# A nanobody against cysteine dioxygenase

The target was cysteine dioxygenase from a Candidatus Vogelbacteria bacterium.

Target sequence: MSCKPKRKVLFKNPDIVIFTLTWQPGDRGTIHRHSGSHMSLTKVLRGQIIETHFDKATDKYVESSSQFYSAGQVVQDGGLDAHRLSNGSNDITVTLHTEMPPMNEIQIPNEKIILWHKPITQPHT

Starting nanobody (both chains numbered sequentially): QVQLQESGGGLVQPGGSLRLSCAASGRTISDSVASWFRQAPGKEREFVAVAFGSEDITFYADSVQGRFTVSRDDAKNTVYLQMNSLKPEDTAVYYCAIFVLDDDPSVKYYWGQGTQVTVSS

Predicted structure:
Amino acid sequence: MSCKPKRKVLFKNPDIVIFTLTWQPGDRGTIHRHSGSHMSLTKVLRGQIIETHFDKATDKYVESSSQFYSAGQVVQDGGLDAHRLSNGSNDITVTLHTEMPPMNEIQIPNEKIILWHKPITQPHT
Amino acid sequence: QVQLQESGGGLVQPGGSLRLSCAASGRTISDSVASWFRQAPGKEREFVAVAFGSEDITFYADSVQGRFTVSRDDAKNTVYLQMNSLKPEDTAVYYCAIFVLDDDPSVKYYWGQGTQVTVSS
């Protein structure tokens, strides 16, 4: 079970939003794409972020790859690809986000998502 | 705690250049995310530029792209905004803002008091 990270807006106007996300262990963001073209930058201030990409295949979105970003690194996202960010560490992760202009995230419905997963064949203890 | 002081503003003719400085005290800012904002009378504060620190990643408002450059001098604990080809619409109070991670896992941000830039013939 995962929870969403906590968001704190530091500055916002029609042209830009700057905010932080604080990720507890196990926290994951939504699987989404961005409407329109512009720049989105995410700096990892502490901890580790996993960016997972989803490729569109007909009417589904299929998990395709993941990248890890450590403190000091920046995730650049100016494309329309579907992705998810999640906490990649066993501790608190903090990220700083800049979006120009502020973007509407288009959440991908769960029924359109195909994840890489293995069948669960025994209970976790 | 961080204290920020902007300087380098003034009156300049269109087409001229100015270099703004944002000197920080109380804390080393080499790992910080540094940004510049501006506010003209009667308008909301608008974004100008951001520099993400440990990489060559910078981002500029469309209105200043190609004319303004953010840089920093870690030895002086100072961030700069080089402003070239200035236009009357660049007239504003310019503010430096620094976003840093505290030892507590919260992000703190600090604003300077601003420096006036006036572009007029």

All structures and effects described here came from computation, and none was measured at the bench.

## CDR3 and CDR2 on the target's strands

Round 1 put asparagine in place of Pro105, a CDR3 residue that lay against target Ile92. Predicted affinity increased, and this became the best design so far. Asn105 rested on target Arg46 and hydrogen-bonded to it. The amide's polarity may have helped, as may the removal of proline's constraint on the loop.

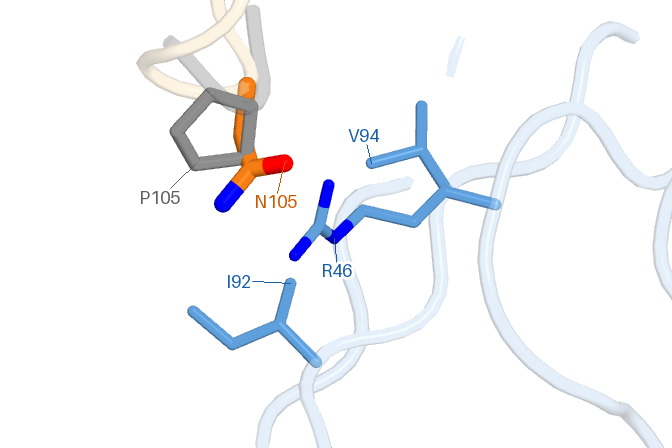
Asparagine in place of Pro105 near target Arg46, Ile92 and Val94, with the old side chain gray, the new one orange and target residues blue. Here and below, any dashes link polar atoms that lie close in one sampled model; the text follows the consensus of the predictions, so the two can differ.

Round 2 tried leucine in place of Phe52 in CDR2, which touched target Leu41, Lys43 and Val74. The model saw little difference, so phenylalanine stayed. Leucine no longer leaned on Lys43 but kept the other contacts and a backbone hydrogen bond to that lysine, suggesting that the ring was dispensable.

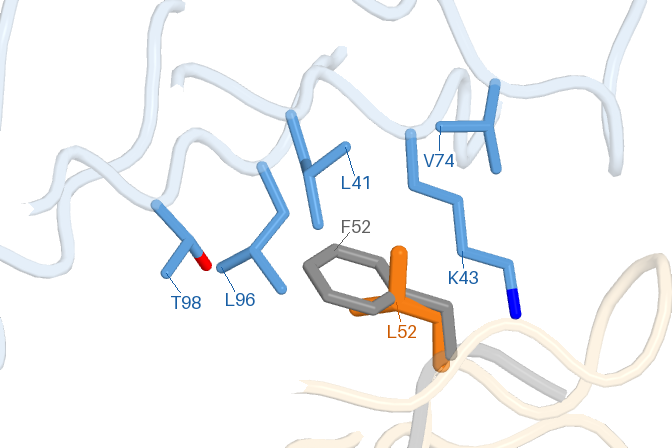
Leucine in place of Phe52, with target Leu41, Lys43 and Val74.

In round 3, alanine went in place of Leu101, a CDR3 residue nestled against target Leu45 and Val94. Predicted affinity decreased, and the swap was dropped. Alanine reached only Leu45, so a methyl group was probably too small to cover this hydrophobic patch.

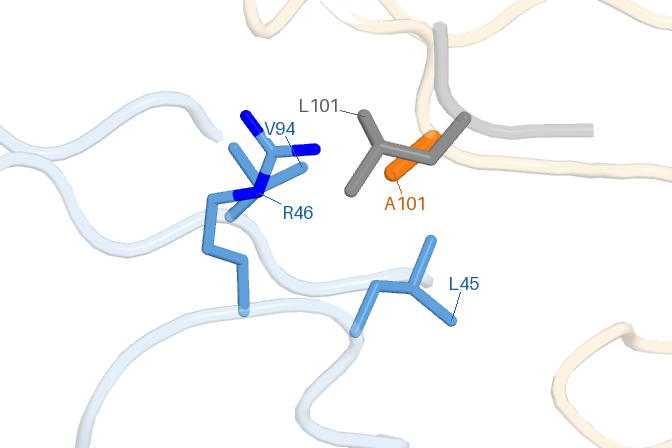
Alanine in place of Leu101, with target Leu45, Arg46 and Val94.

Round 4 placed isoleucine in place of Phe99, where CDR3 met target Leu10 and Leu96. By the model, this design was more likely to bind, and it was carried forward. Isoleucine touched the same leucines, while binder Asn105 picked up target Ile92 and some packing elsewhere was lost. The contacts gave no clear explanation, though a compact side chain may have fitted better.

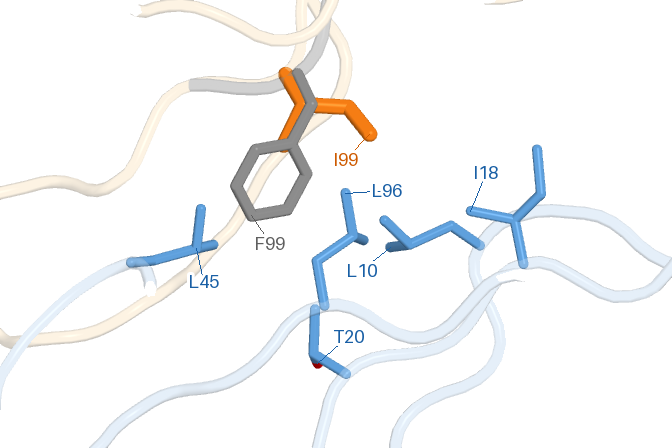
Isoleucine in place of Phe99, among target residues including Leu10 and Leu96.

## CDR2 near target Leu41 and Val74

Round 5 tested asparagine in place of Ile57, which sat on target Val74. Predicted affinity held about level, and isoleucine remained. Asparagine touched target Leu41 instead, and binder Phe52 and Ser54 lost hydrogen bonds while nearby packing grew. Position 57 apparently did not need to be hydrophobic.

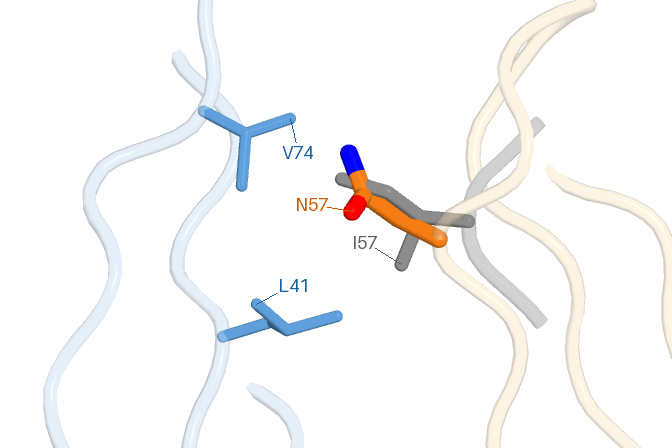
Asparagine in place of Ile57, beside target Leu41 and Val74.

Round 6 returned to leucine in place of Phe52, whose ring now contacted target Leu41, Lys43 and Thr98. The design was about as likely to bind, by the model, and was not adopted. Leucine settled against Leu41 and Val74 with the backbone bond to Lys43 intact, again seeming an adequate substitute.

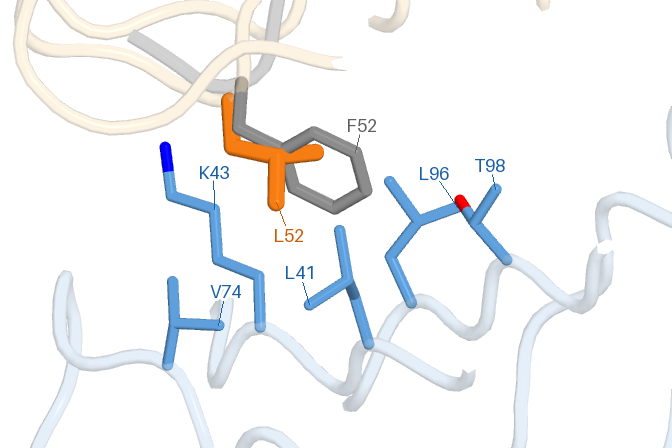
Leucine in place of Phe52, shown with target Leu41, Lys43, Val74 and Thr98.

## Along CDR3 and across to CDR2

Round 7 reversed a charge with arginine in place of Asp103, whose contact was a backbone hydrogen bond with target Arg46. Predicted affinity hardly moved, and aspartate was kept. Arginine made no lasting contact, which suggested that this bond contributed little.

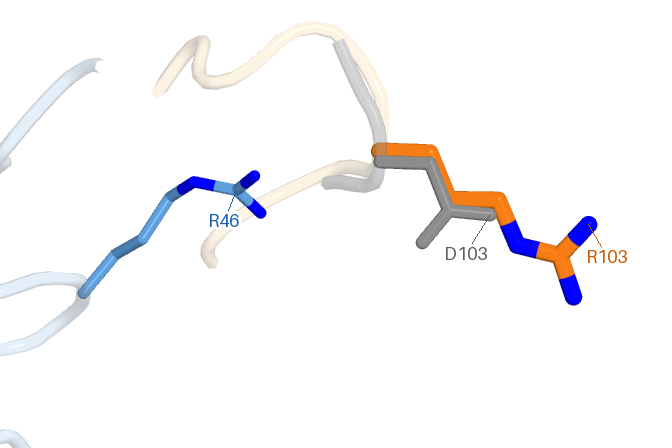
Arginine in place of Asp103, near target Arg46.

Round 8 introduced methionine in place of Tyr109, a CDR3 residue lying on target Leu10. Predicted affinity increased, making this the best design so far. Methionine touched the same leucine, so the contacts did not account for the gain. Its flexible, nonpolar chain may have adapted better to the surface.

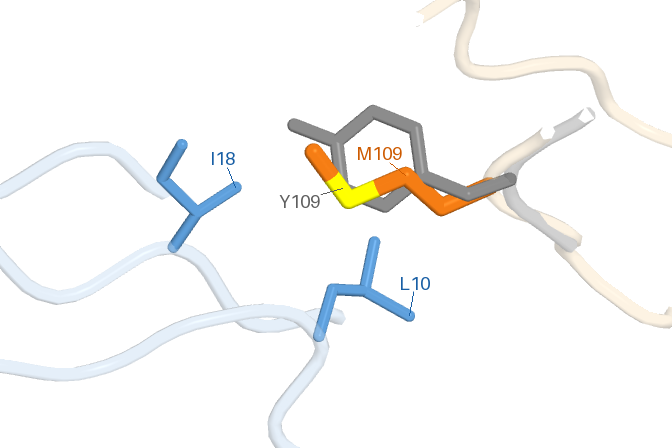
Methionine in place of Tyr109, with target Leu10 and Ile18.

Round 9 combined leucine in place of Phe52, asparagine in place of Ile57, isoleucine in place of Thr58 and aspartate in place of Lys108. Phe52 had touched target Leu41 and Lys43, and Ile57 had touched target Val74, while Thr58 and Lys108 had no steady partners. The model rated the combination more likely to bind, and all four swaps were kept.

Asp108 formed a salt bridge with target Lys8, Leu52 met Leu41 and Val74, Asn57 stayed on Val74, and Ile58 made no steady contact. Binder Asp102 gained a backbone hydrogen bond with target Arg46, while binder Ser54 lost its hydrogen bonds. Removing a positive charge near Lys8 plausibly helped, but no single swap could be credited.

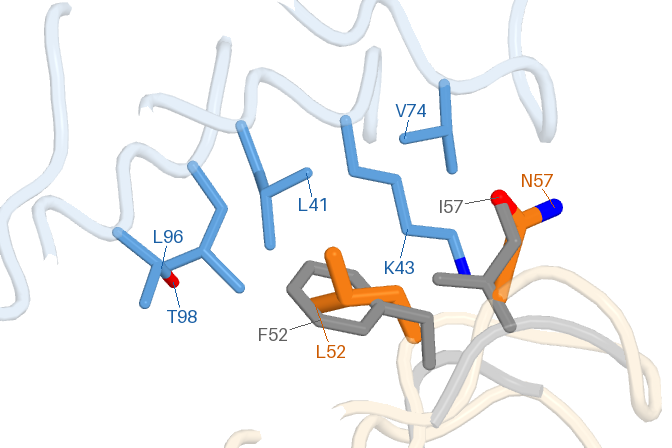
Leucine in place of Phe52 and asparagine in place of Ile57, with target Leu41, Lys43 and Val74.

## Around target Arg46

Round 10 brought tyrosine in place of Ser32, glutamate in place of Asp102, glycine in place of Asn105 and asparagine in place of Asp108. Ser32, in CDR1, had no steady contact. Asp102 and Asn105 hydrogen-bonded with target Arg46, Asn105 also touched target Val94, and Asp108 paired with target Lys8. Predicted affinity was essentially unchanged, and the set was left behind.

Tyr32 and Glu102 found no stable partner, and Gly105 and Asn108 only grazed the target. Unless the swaps offset one another, the lost polar bonds were not essential. The earlier gains may therefore have owed more to removing Pro105 and Lys108 than to forming those bonds.

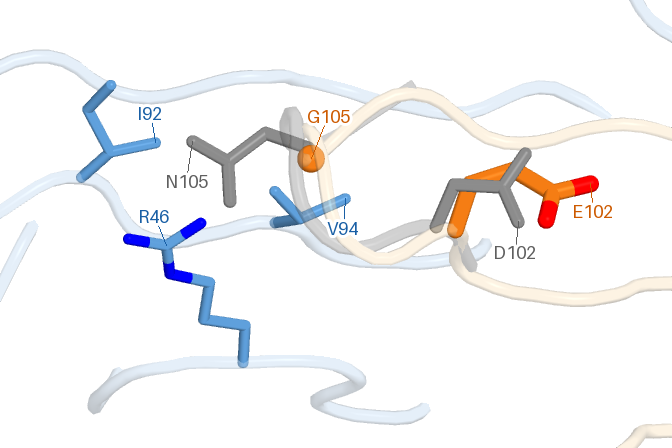
Glycine in place of Asn105 and glutamate in place of Asp102, with target Arg46, Ile92 and Val94.

Round 11 set proline in place of Asp102, which had its backbone hydrogen bond with target Arg46. This made binding less likely, by the model, and aspartate stayed. Proline held no steady contact, and binder Phe59, Asn105 and Met109 each lost some packing. Since Glu102 had given up the same bond without evident cost, proline's rigid backbone was the likelier cause.

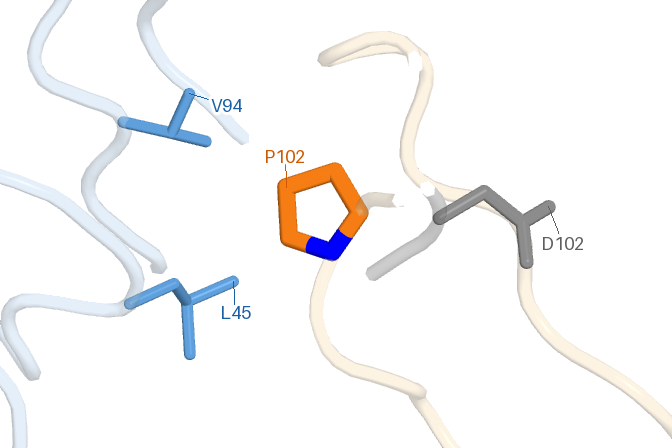
Proline in place of Asp102, near target Leu45 and Val94.

In round 12, isoleucine stood in place of Leu101, which touched target Leu45, Arg46 and Val94. The prediction was much the same, so leucine was retained. Isoleucine kept those contacts, suggesting that hydrophobic bulk mattered more than this difference in branching.

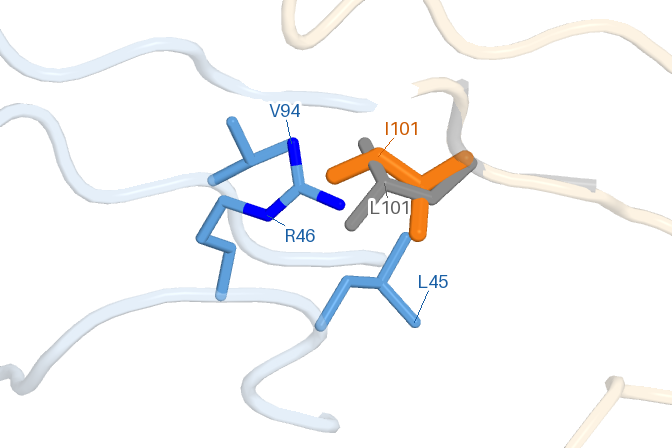
Isoleucine in place of Leu101, against target Leu45, Arg46 and Val94.

## Across the three CDRs

Round 13 tried tyrosine in place of Phe59, a CDR2 residue resting on target Met39, Leu41 and Gln76. Predicted affinity stayed about even, and the swap was not kept. Tyrosine held Met39 and Leu41 but lost Gln76, and its hydroxyl apparently added nothing.

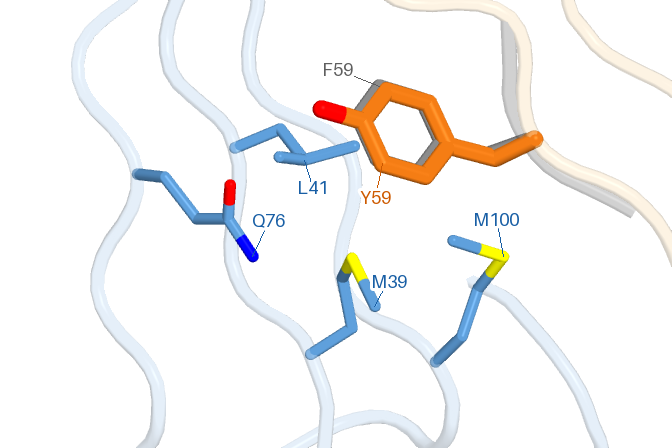
Tyrosine in place of Phe59, with target Met39, Leu41, Gln76 and Met100.

Round 14 used alanine in place of Asp103, the residue sharing a backbone hydrogen bond with target Arg46. By the model, binding was neither more nor less likely, and aspartate remained. Alanine preserved the bond. Together with the arginine result, this implied that the side chain mattered little.

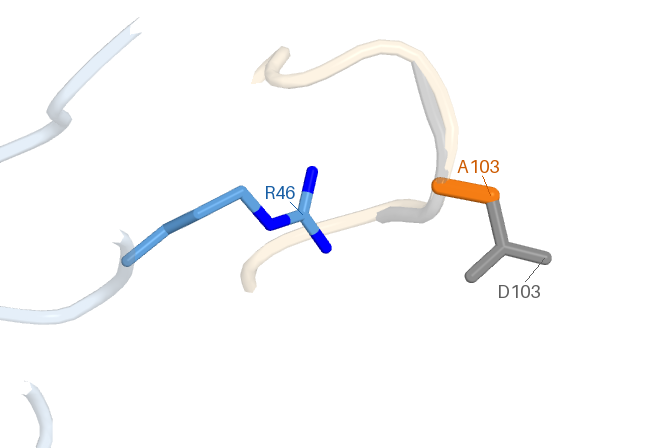
Alanine in place of Asp103, near target Arg46.

Round 15 put isoleucine in place of Phe59, removing the ring from target Met39, Leu41 and Gln76. There was no appreciable shift in predicted affinity, and phenylalanine stayed. Isoleucine kept Met39 and Leu41 and traded Gln76 for target Thr98 and Met100, while some contacts elsewhere faded. The patch seemed to accept aliphatic and aromatic side chains alike.

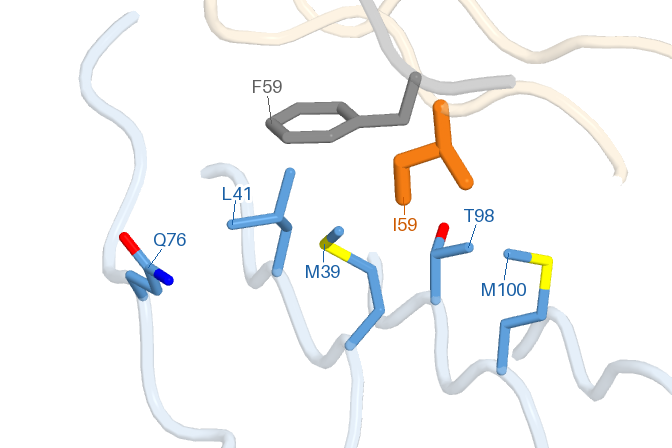
Isoleucine in place of Phe59, with target Met39, Leu41, Gln76, Thr98 and Met100.

Round 16 tested glutamate in place of Asp31, a CDR1 residue that only brushed target Lys43. Predicted affinity remained similar, and the swap was set aside. The longer acid formed no steady contact, probably leaving it outside the working interface.

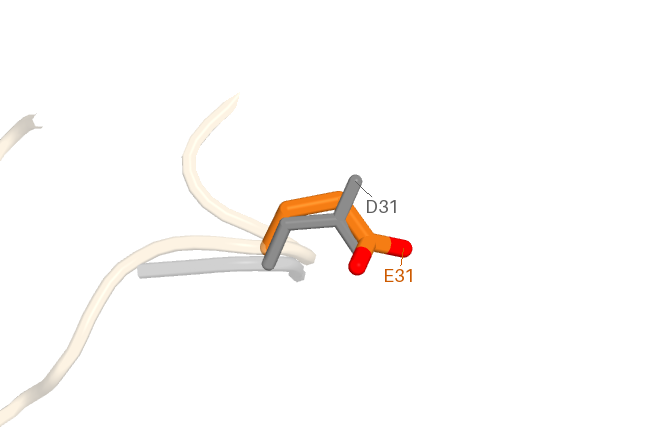
Glutamate in place of Asp31, with no target residue close enough to draw.

Round 17 combined valine in place of each of Gly53, Ile99 and Leu101 with aspartate in place of Asn105. On the target, Gly53 had grazed Lys43, Ile99 had touched Leu10 and Leu96, and Leu101 had covered Leu45, Arg46 and Val94. Asn105 had touched Val94 and hydrogen-bonded to Arg46. Predicted affinity decreased sharply, and none of the swaps was kept.

Val99 and Val101 retained their partners, Val53 made only glancing contacts, and Asp105 gained a salt bridge with Arg46. Shortening two hydrophobic side chains may have loosened the fit, or losing glycine may have strained CDR2, but the causes could not be separated.

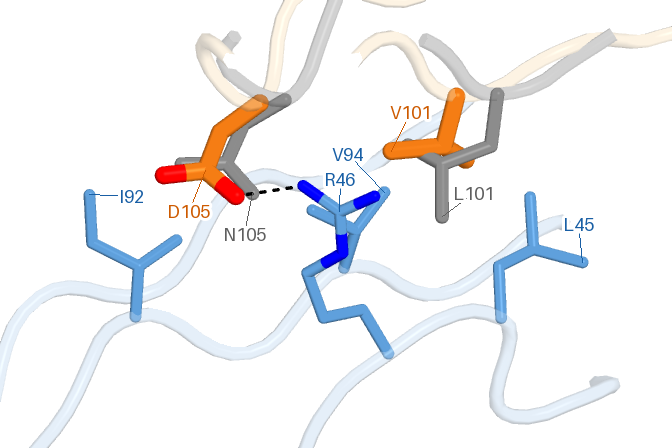
Valine in place of Leu101 and aspartate in place of Asn105, with target Leu45, Arg46, Ile92 and Val94.

Round 18 placed phenylalanine in place of Val107, which sat against target Thr20 and Leu45 and shared a backbone hydrogen bond with target Lys8. The design was less likely to bind, by the model, so valine stayed. The ring kept Leu45 and the backbone bond but exchanged Thr20 for target Val94. Binder Leu101 lost its hold on target Leu45 and Arg46, suggesting that the ring crowded it out.

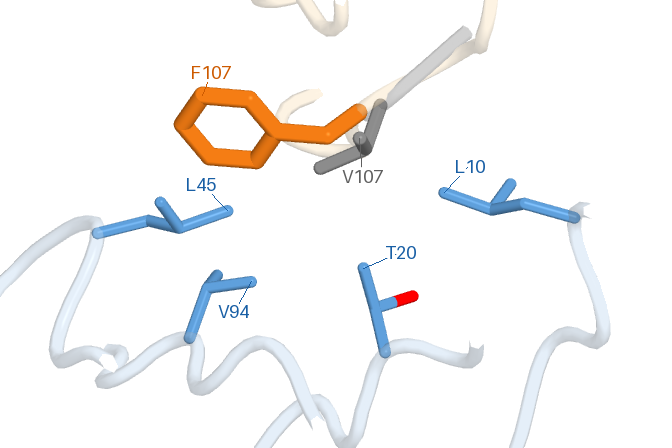
Phenylalanine in place of Val107, with target Leu10, Thr20, Leu45 and Val94.

## The whole interface

The best design overall came from round 9 and carried Leu52, Asn57, Ile58, Ile99, Asn105, Asp108 and Met109. Its predicted affinity was far higher than that of the start, and its interface was modelled with confidence.

Final nanobody: QVQLQESGGGLVQPGGSLRLSCAASGRTISDSVASWFRQAPGKEREFVAVALGSEDNIFYADSVQGRFTVSRDDAKNTVYLQMNSLKPEDTAVYYCAIIVLDDDNSVDMYWGQGTQVTVSS

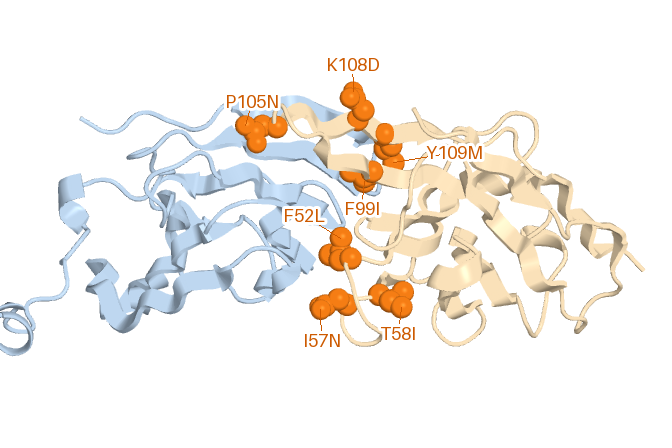
The final complex, with the target pale blue, the binder pale orange and side chains that differ from the start as orange spheres.

The predictions favored medium-sized nonpolar side chains from CDR3 on the target's strands: isoleucine at binder position 99 against Leu10 and Leu96, methionine at 109 against Leu10 and Phe11, leucine or isoleucine at 101 against Leu45 and Val94, and the smaller valine at 107 against Thr20 and Leu45. CDR2 was more tolerant, covering target Leu41 and its neighbors with leucine or phenylalanine at 52 and phenylalanine, tyrosine or isoleucine at 59. Framework residues Phe37, Trp111 and Phe47, never varied, covered target Phe11, Ile16 and Met100.

Binder Asn105 and Asp108 complemented target Arg46 and Lys8, though their bonds appeared dispensable, and positions 31, 57 and 103 accepted the swaps tried. The predictions argued against proline at 102 or 105, alanine at 101, phenylalanine at 107, and counting on a new salt bridge to offset changes elsewhere in the loops.